# Mutating a nanobody against the Flavobacteriales Regulator of SigK

Target, Regulator of SigK: MMDKKMLLENGLLAQYVLGELNAKDREQIEQLLASDAELKAHFDQLEADFEQLGQDNAIAPPAAVKSQLLDAIKSSASNDTKVVHLQPKNNTKWYLGIAASIAAFLLAGSFWMYNQLNDVKQQLQTVESNNTELNTTIEVLNKELQDTNTFYTAIVNPDTEQYILKGNDLLPEAKVVSYVNHKTKSVVINTERLPKLDADHDYQMWADVEGEMINMGVISKDKNLMTMAYIDHAESLNITIEPAGGNDHPTVEKLVTNVYIN

Starting nanobody binder, numbered sequentially: QVQLQESGGGLVQPGGSLRLSCAASGSISEIKWAGWYRQAPGKQREPVAISYSRDNTRYAEPVKGRFTISRDNAQNKVYLQMNSLKPEDTAVYYCWLLFTPTFSTSWGQGTQVTVSS

Structure prediction before any mutation:
């Protein structure tokens, strides 16, 4: 029997969002979502987190691939061997005219070949540049795929628990979703609903362990999904506004979100 | 809504002592974090002493060794023992509390401490 607690604690919501469940389980989850507003709120946040993960890692296909193999200069292997036999005749003025004509022809041919070489050289440089850009794009895509897979695996793990840090009176609209796995010792957070700070301040996350506030990391301004340090025996997760770069202890009057965890 | 009442402020000579008290009243709540702050004339409010738990406290450098924060969670009270007072300790002292499980916060209205001969 599937219930709300089982759904929230076993990663079944994440499997549902990704279409990995059979029709029976999907039907049960849909009925529970229709009847429970808290469960629906967790589902909506999880769906938004997956959508944001896709957006943060989306890369347009590189256009440079389109011409690498088609730019090869081919089919102009023409090799005309022409042997010219000059007879020893005694008209020097006439031979100067013939020699000048041959020289002019050779210069024209050399100029034409020089231009062809430069064209091929430019095409080679373009192909090399496109190949470098393509390889760079492939490396970026592979890294983003690895990062996406890391977050996906952390979120869908059956032992991962979702905790929503709601804003307090200082930031009532703030909301941070944490995905905590006590077995793999991992924490992933979504900070999309955390208001931006100026350049002189950062958010910092803390775990409360029997009154000791242990640093979990400074929250990046560049991304909305990130990992934080896992802290054993945390009783609550807390976010404060700190000076840029963070602090070695929390500025407690600047607490803006928190949640109890078991 | 929890309300905070500070007491124990006043005029004292340099080298003297005062004990500030902060009493919380209102809805049933447990103190999680407690702090004393001060604001001297023309300056910003600054932390003086923070209690994260009964045994985990932090003090501003100018007051280390002279001030001690303590609490009585059963009575919802927080204290600041101020010893070896100096003229630069003259300020309005504010109590700040964070309560569990709601994580609500409250500030006191402040109590004046004046250190002069």
């Amino acid at each position: 029997m599937m219930d709300k607690k089982m759904l929230l604690e076993n990663g079944l919501l994440a499997q549902y969002v990704l279409g990995e469940l059979n029709a029976k389980d999907r039907e049960q989850i849909e009925q529970l979502l229709a009847s429970d507003a808290e469960l629906k709120a967790h589902f909506d946040q999880l769906e938004a987190d997956f959508e944001q993960l896709g957006q943060d890692n989306a890369i347009a296909p590189p256009a440079a691939v389109k011409s690498q193999l088609l730019d090869a200069i081919k089919s102009s292997a023409s090799n005309d061997t022409k042997v010219v036999h000059l007879q020893p005749k005694n008209n020097t003025k006439w031979y100067l005219g013939i020699a000048a004509s041959i020289a002019a022809f050779l210069l024209a041919g050399s100029f034409w070949m020089y231009n062809q070489l430069n064209d091929v050289k430019q095409q080679l440089q373009t192909v090399e540049s496109n190949n470098t850009e393509l390889n760079t794009t492939i490396e970026v895509l592979n890294k983003e795929l690895q990062d996406t897979n890391t977050f996906y695996t952390a979120i869908v793990n059956p032992d991962t628990e979702q905790y929503i840090l709601k804003g307090n009176d200082l930031l009532p609209e703030a909301k941070v979703v944490s995905y905590v796995n006590h077995k793999t010792k991992s924490v992933v957070i979504n900070t999309e609903r955390l208001p931006k700070l100026d350049a002189d301040h950062d958010y910092q996350m803390w775990a409360d362990v029997e009154g000791e506030m242990i640093n979990m990391g400074v929250i990046s301004k560049d991304k909305n999904l990130m990992t934080m340090a896992y802290i054993d025996h945390a009783e609550s997760l807390n976010i404060t506004i700190e000076p840029a770069g963070g602090n070695d202890h929390p500025t407690v009057e600047k607490l803006v979100t928190n949640v109890y965890i078991n | 809504q929890v309300q905070l009442q500070e007491s124990g402020g006043g005029l004292v000579q340099p080298g003297g002592s005062l004990r500030l008290s902060c009493a919380a009243s209102g809805s049933i709540s447990e103190i999680k974090w407690a702090g004393w702050y001060r604001q001297a004339p023309g300056k910003q409010r600054e932390p003086v002493a923070i209690s994260y738990s009964r045994d985990n406290t932090r003090y501003a450098e100018p007051v280390k060794g002279r001030f001690t924060i303590s609490r009585d969670n059963a009575q919802n009270k927080v204290y600041l023992q101020m010893n070896s007072l100096k003229p630069e300790d003259t300020a309005v002292y504010y109590c700040w509390l964070l309560f569990t499980p709601t994580f609500s916060t409250s500030w006191g209205q402040g109590t004046q401490v004046t250190v002069s001969s």

All structures and binding outcomes here were computed, and none came from measurement.

## Trial 1: I50->F

Binder residue I50, in CDR2, packed against target V252. Mutating it to phenylalanine greatly diminished predicted binding, and the starting design remained the baseline. The mutant had no reliable pose, perhaps because an aromatic ring was too bulky beside V252.

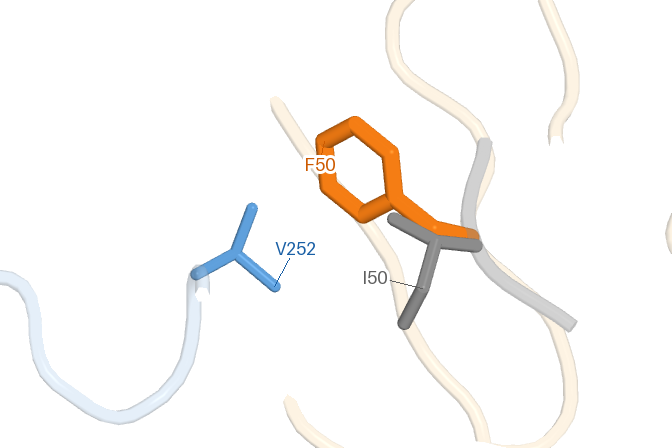
I50->F beside target V252, with the old side chain gray, the new one orange and target residues blue. Each close-up shows one of several predicted models, with close polar atoms joined by dashes; some don't hold up in repeat predictions, and the text doesn't count them.

## Trial 2: D55->S and R58->Y

In CDR2, D55 had no stable target contact, while R58 formed a salt bridge with target D248 and both packed and hydrogen-bonded with H249. The double mutant was predicted to bind far more loosely and was discarded. It could not be placed confidently. Losing the charge pair may have hurt, but neither mutation was tested alone.

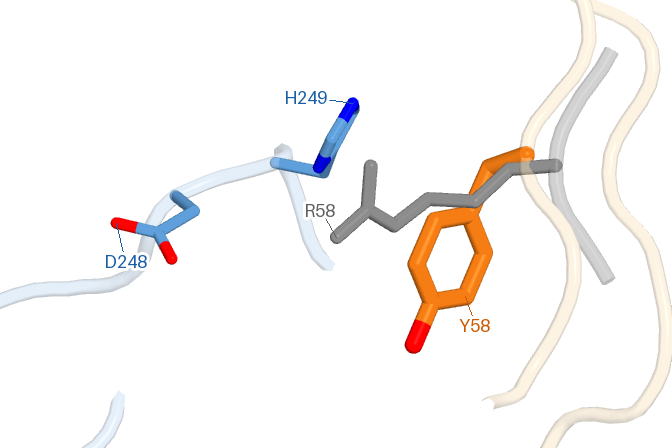
R58->Y near target D248 and H249.

## Trial 3: K32->G, L98->I and P101->L

K32 in CDR1 formed a salt bridge with target D208. In CDR3, L98 grazed target L255 and P101 rested on Y260. Introducing these mutations sharply decreased predicted affinity, so none was kept. No dependable pose emerged. Adding a glycine and removing a proline could have loosened both loops.

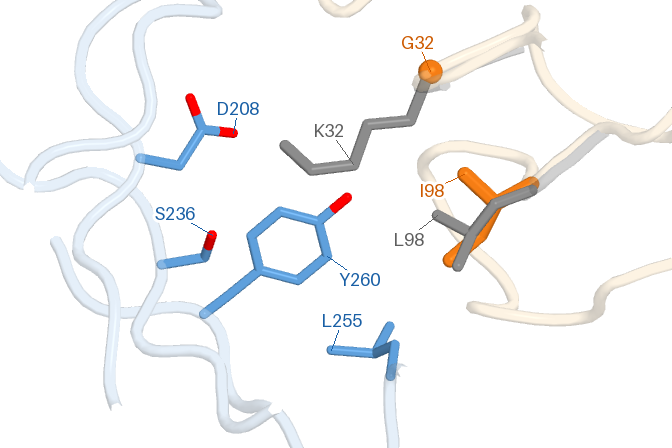
K32->G and L98->I, overlaid on the baseline pose, near target D208, L255 and Y260.

## Trial 4: F103->Q and T105->N

In CDR3, F103 packed against target N258 and Y260, while T105 had no lasting contact. The variant's predicted engagement strengthened, and it became the baseline.

Q103 packed against target N168 and N258 and hydrogen-bonded to N258, including its backbone. N105 made no stable contact. Elsewhere, binder K32 gained a hydrogen bond to target S236, and L98 settled against L255. An amide can pair with exposed polar groups on a strand as a phenyl ring cannot, which plausibly contributed, although the mutations were not separated.

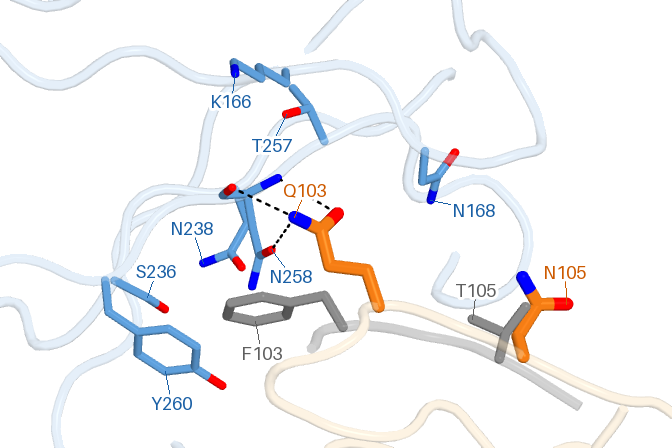
F103->Q and T105->N near target N168, N258 and Y260.

## Trial 5: K32->G, R58->G and T100->V

Binder K32 bonded with target D208 and S236, and R58 with D248 and H249. T100 in CDR3 packed and hydrogen-bonded with target Y260. The variant performed far worse than the baseline in prediction and was dropped. Its pose was uncertain, possibly because all three positions lost their polar groups at once.

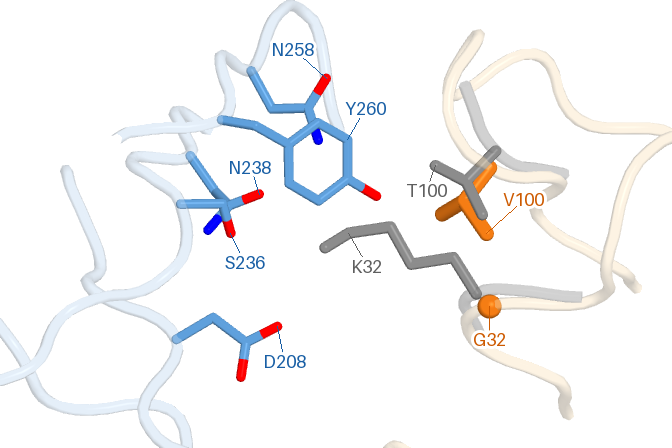
K32->G and T100->V, overlaid on the baseline pose, near target D208, S236 and Y260.

## Trial 6: R58->Y and Q103->F

Binder R58 engaged target D248 and H249, while Q103 packed against N168 and hydrogen-bonded to N258. Predicted binding was diminished in the mutant, and the baseline stood.

Y58 only packed against H249, and F103 returned to N258 and Y260 without hydrogen bonds. Binder K32 also lost its bond to target S236, and W33 its packing on N238. Trading polar bonds for ring contacts probably cost affinity, though each position's share was unknown.

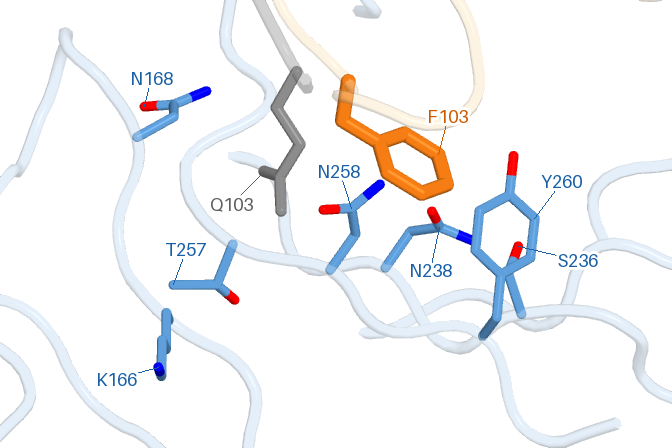
Q103->F near target N168, N258 and Y260.

## Trial 7: I50->G, N56->R and T100->A

Binder I50 touched target V252, T100 bonded to Y260, and N56 in CDR2 lay against G211, hydrogen-bonding to its backbone. The triple mutant was predicted to bind much more loosely and was set aside. No trustworthy pose was found. Two side chains were cut back and a long, charged one was added, and any of these changes could have been responsible.

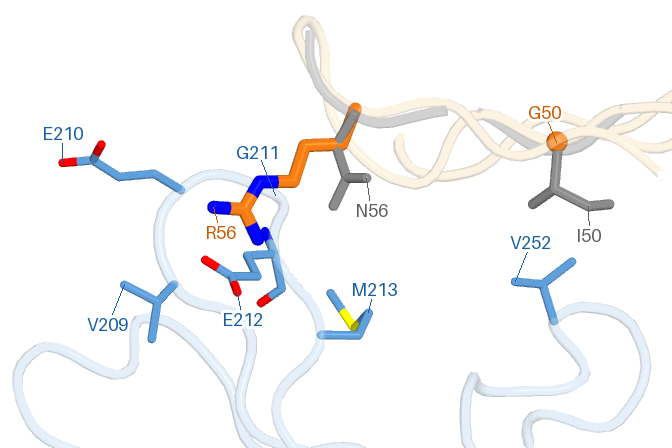
N56->R and I50->G, overlaid on the baseline pose, near target G211 and V252.

## Trial 8: K32->T, I50->T and L98->A

Binder K32 bonded with target D208 and S236, I50 packed against V252, and L98 against L255. Introducing the three smaller residues increased predicted affinity, giving a new baseline.

T50 still packed against V252, but T32 only brushed L255, N258 and Y260, and A98 brushed L255. Binder W33 gained packing on target P250, W96 reached L255, and framework Y37 bonded to the E253 backbone. T100 lost its hydrogen bond to Y260, and Q103 its packing on N258. Less bulk may have let the aromatic residues seat more closely, outweighing the lost salt bridge.

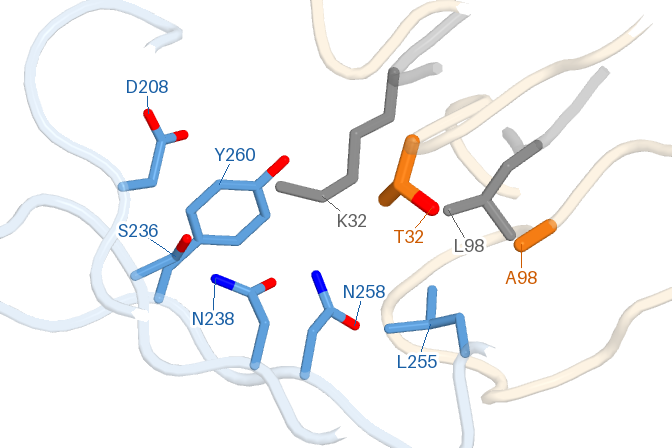
K32->T and L98->A near target D208, S236 and L255.

## Trial 9: A98->L

Binder A98 made only glancing contact with target L255. With leucine restored, predicted engagement fell steeply, so alanine stayed. The variant had no reliable pose. Leucine had been tolerated alongside K32 and I50, so the need for a small residue apparently depended on context, perhaps because W96 now also lay against L255.

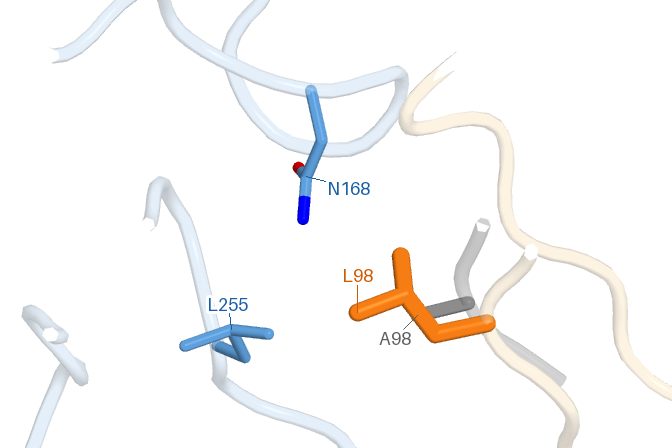
A98->L near target N168 and L255.

## Trial 10: Y52->W, T100->N and N105->K

Y52 in CDR2 packed against target M213, P250 and V252 and bonded to the P250 backbone. Binder T100 rested on Y260. In this baseline, N105 had hydrogen bonds to the target loop of N168, D169 and L170. The variant's predicted performance was far worse, and it was rejected. It could not be positioned with confidence. A larger ring at 52 or the loss of the amide at 105 could each have disturbed a close fit.

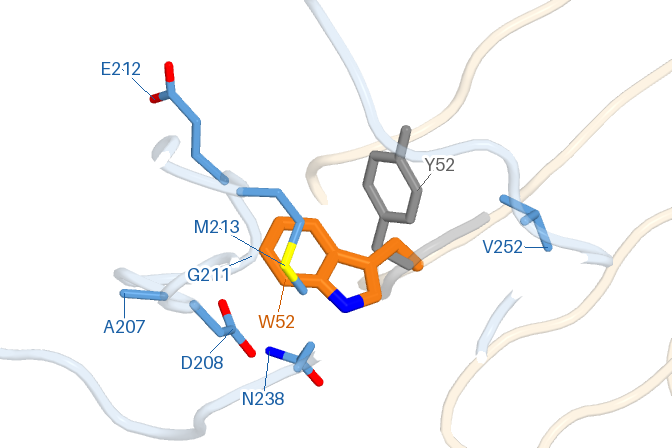
Y52->W, overlaid on the baseline pose, near target M213 and V252.

## Trial 11: T100->R

Binder T100 packed against target Y260. Mutation to arginine left predicted binding about the same, and threonine was retained. R100 also packed against Y260, while Q103 exchanged several contacts and W96 lost target L255. The arginine's long aliphatic stem probably preserved the packing, and its charge found no partner.

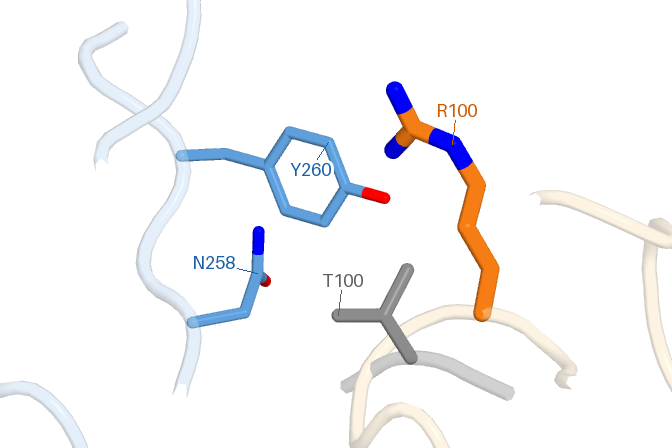
T100->R near target N258 and Y260.

## Trial 12: T32->W

Binder T32 lay in light contact with target L255, N258 and Y260. The tryptophan mutant was predicted to bind more tightly and became the baseline.

W32 packed across target S236, N238, N258 and Y260 and hydrogen-bonded to N238, while binder E30 gained a bond to Y260. This gain belonged to a single mutation. The indole probably covered a stretch of strand surface that threonine left open, with its NH suiting the polar surroundings.

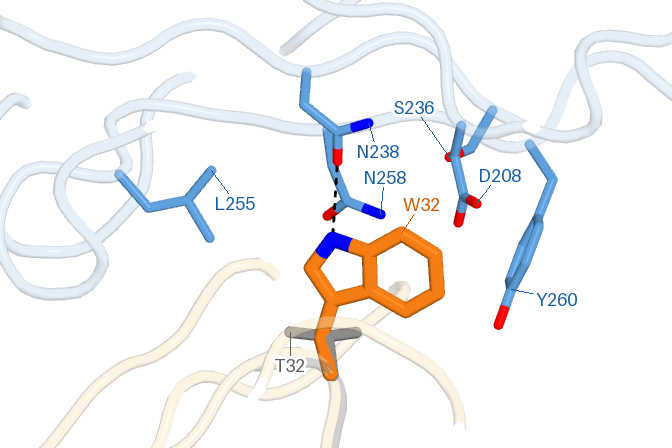
T32->W near target S236, N238, N258 and Y260.

## Trial 13: W32->K, R54->E and T100->R

Binder W32 covered the target strands around N238. R54 in CDR2 packed against target E210 and G211 and formed a salt bridge with E235. T100 touched Y260 and now bonded to N258. Introducing these mutations greatly decreased predicted affinity, and the baseline was unchanged.

K32 bonded to S236 and N238 but packed only against N258. E54 had no stable contact, and R100 kept only the Y260 packing. Binder E30, S53 and N56 also lost contacts. Since T100->R had earlier been neutral, the likelier causes were the missing indole and a negative charge facing target glutamates.

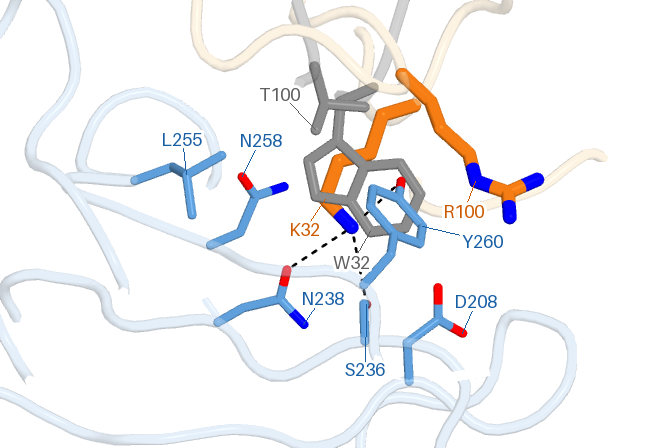
W32->K and T100->R near target S236, N238, N258 and Y260.

## Trial 14: G35->K, S53->T and R54->E

G35 in CDR1 grazed target V252, S53 in CDR2 hydrogen-bonded to D208, and R54 paired with E235. The variant's predicted engagement weakened sharply, so it was not adopted. No credible pose remained. Lysine may have crowded V252, and E54 may have been repelled by the acidic patch.

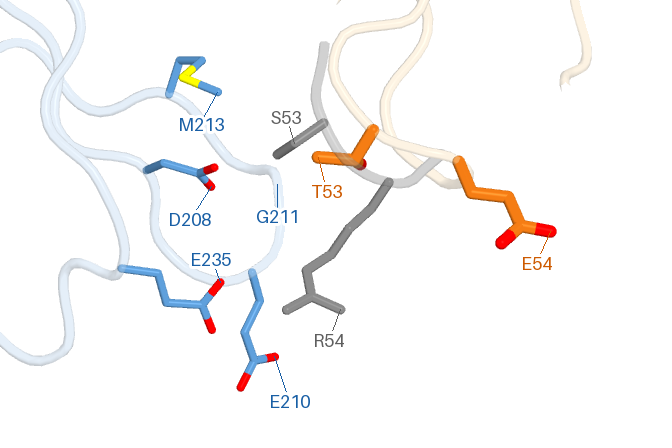
R54->E and S53->T, overlaid on the baseline pose, near target D208, E210 and E235.

## Trial 15: S53->A and R54->N

Binder S53 bonded to target D208, while R54 contacted E210, G211 and E235. The variant was predicted to perform on par with the baseline, which was kept. A53 only skimmed D208 and G211, and N54 packed against E210 and G211 without a salt bridge. Both polar bonds thus appeared dispensable, suggesting that any harm from E54 came more from adding negative charge than from losing arginine.

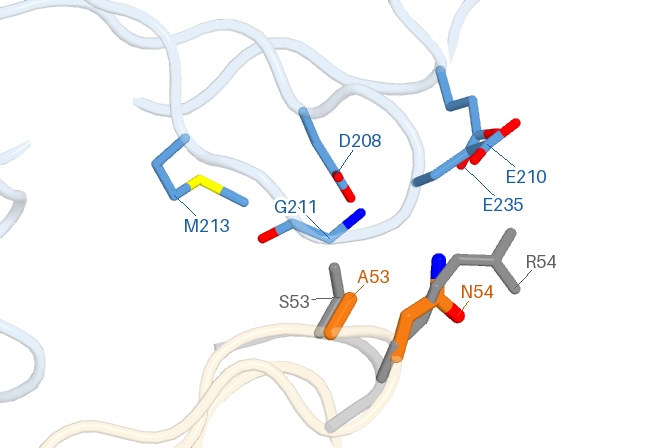
R54->N and S53->A near target D208, E210, G211 and E235.

## Trial 16: Y52->K and N56->G

Binder Y52 lay against target M213, P250 and V252, and N56 bonded to the G211 backbone. Predicted binding was greatly diminished in the mutant, and neither mutation was kept. Its pose was unreliable. Lysine probably replaced the ring poorly on this hydrophobic patch, though the loss of N56 may also have mattered.

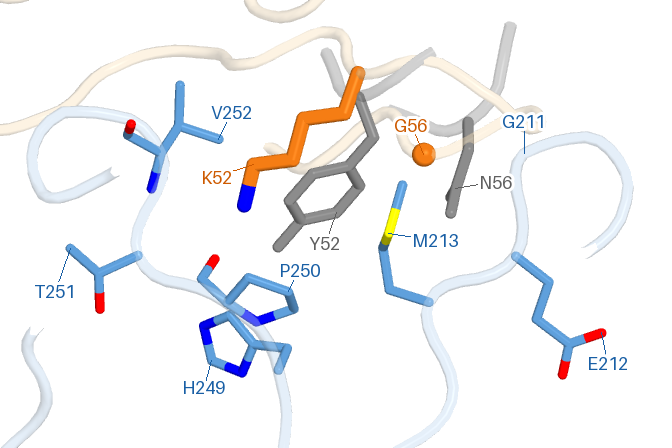
Y52->K and N56->G, overlaid on the baseline pose, near target G211, M213, P250 and V252.

## The resulting design

The best design came from trial 12 and differed from the start by K32->W, I50->T, L98->A, F103->Q and T105->N. It had a confidently modelled interface and was predicted to bind far better than the starting nanobody.

Final binder: QVQLQESGGGLVQPGGSLRLSCAASGSISEIWWAGWYRQAPGKQREPVATSYSRDNTRYAEPVKGRFTISRDNAQNKVYLQMNSLKPEDTAVYYCWLAFTPTQSNSWGQGTQVTVSS

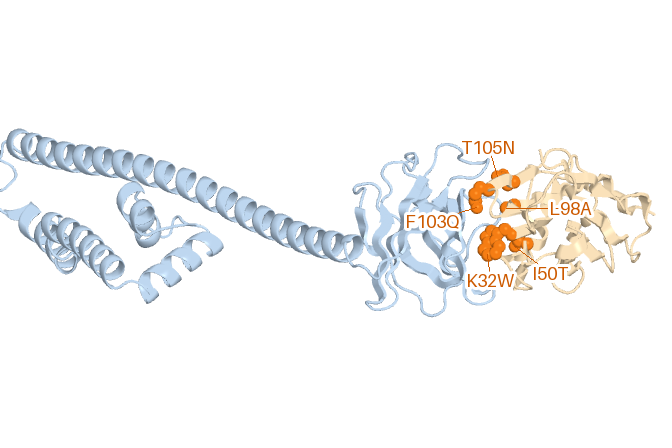
The final complex, with the target pale blue, the binder pale orange and side chains that differ from the start as orange spheres.

## What the predictions favor against this target

The predictions favored aromatic coverage of two surfaces. Binder W33, Y52 and W96 covered the hydrophobic patch of target M213, P250, V252 and L255, with Y37 and W107 against neighboring E253. W32 spanned target S236, N238, N258 and Y260. Of these binder residues, only W32 was tested on its own.

Beside the rings, compact residues were preferred: threonine at 50 and, in that setting, alanine at 98. Amides suited the polar edges, with binder N56 at target G211, Q103 at N258 and N105 at the N168 loop. Position 100 accepted threonine or arginine against Y260, and positions 53 and 54 tolerated small neutral residues.

The clearest things to avoid were phenylalanine at 50 and leucine at 98 once the neighboring residues had shifted. Glutamate at 54 and replacements of Y52, N56 or R58 also accompanied weaker predicted binding, but only in combination with other mutations.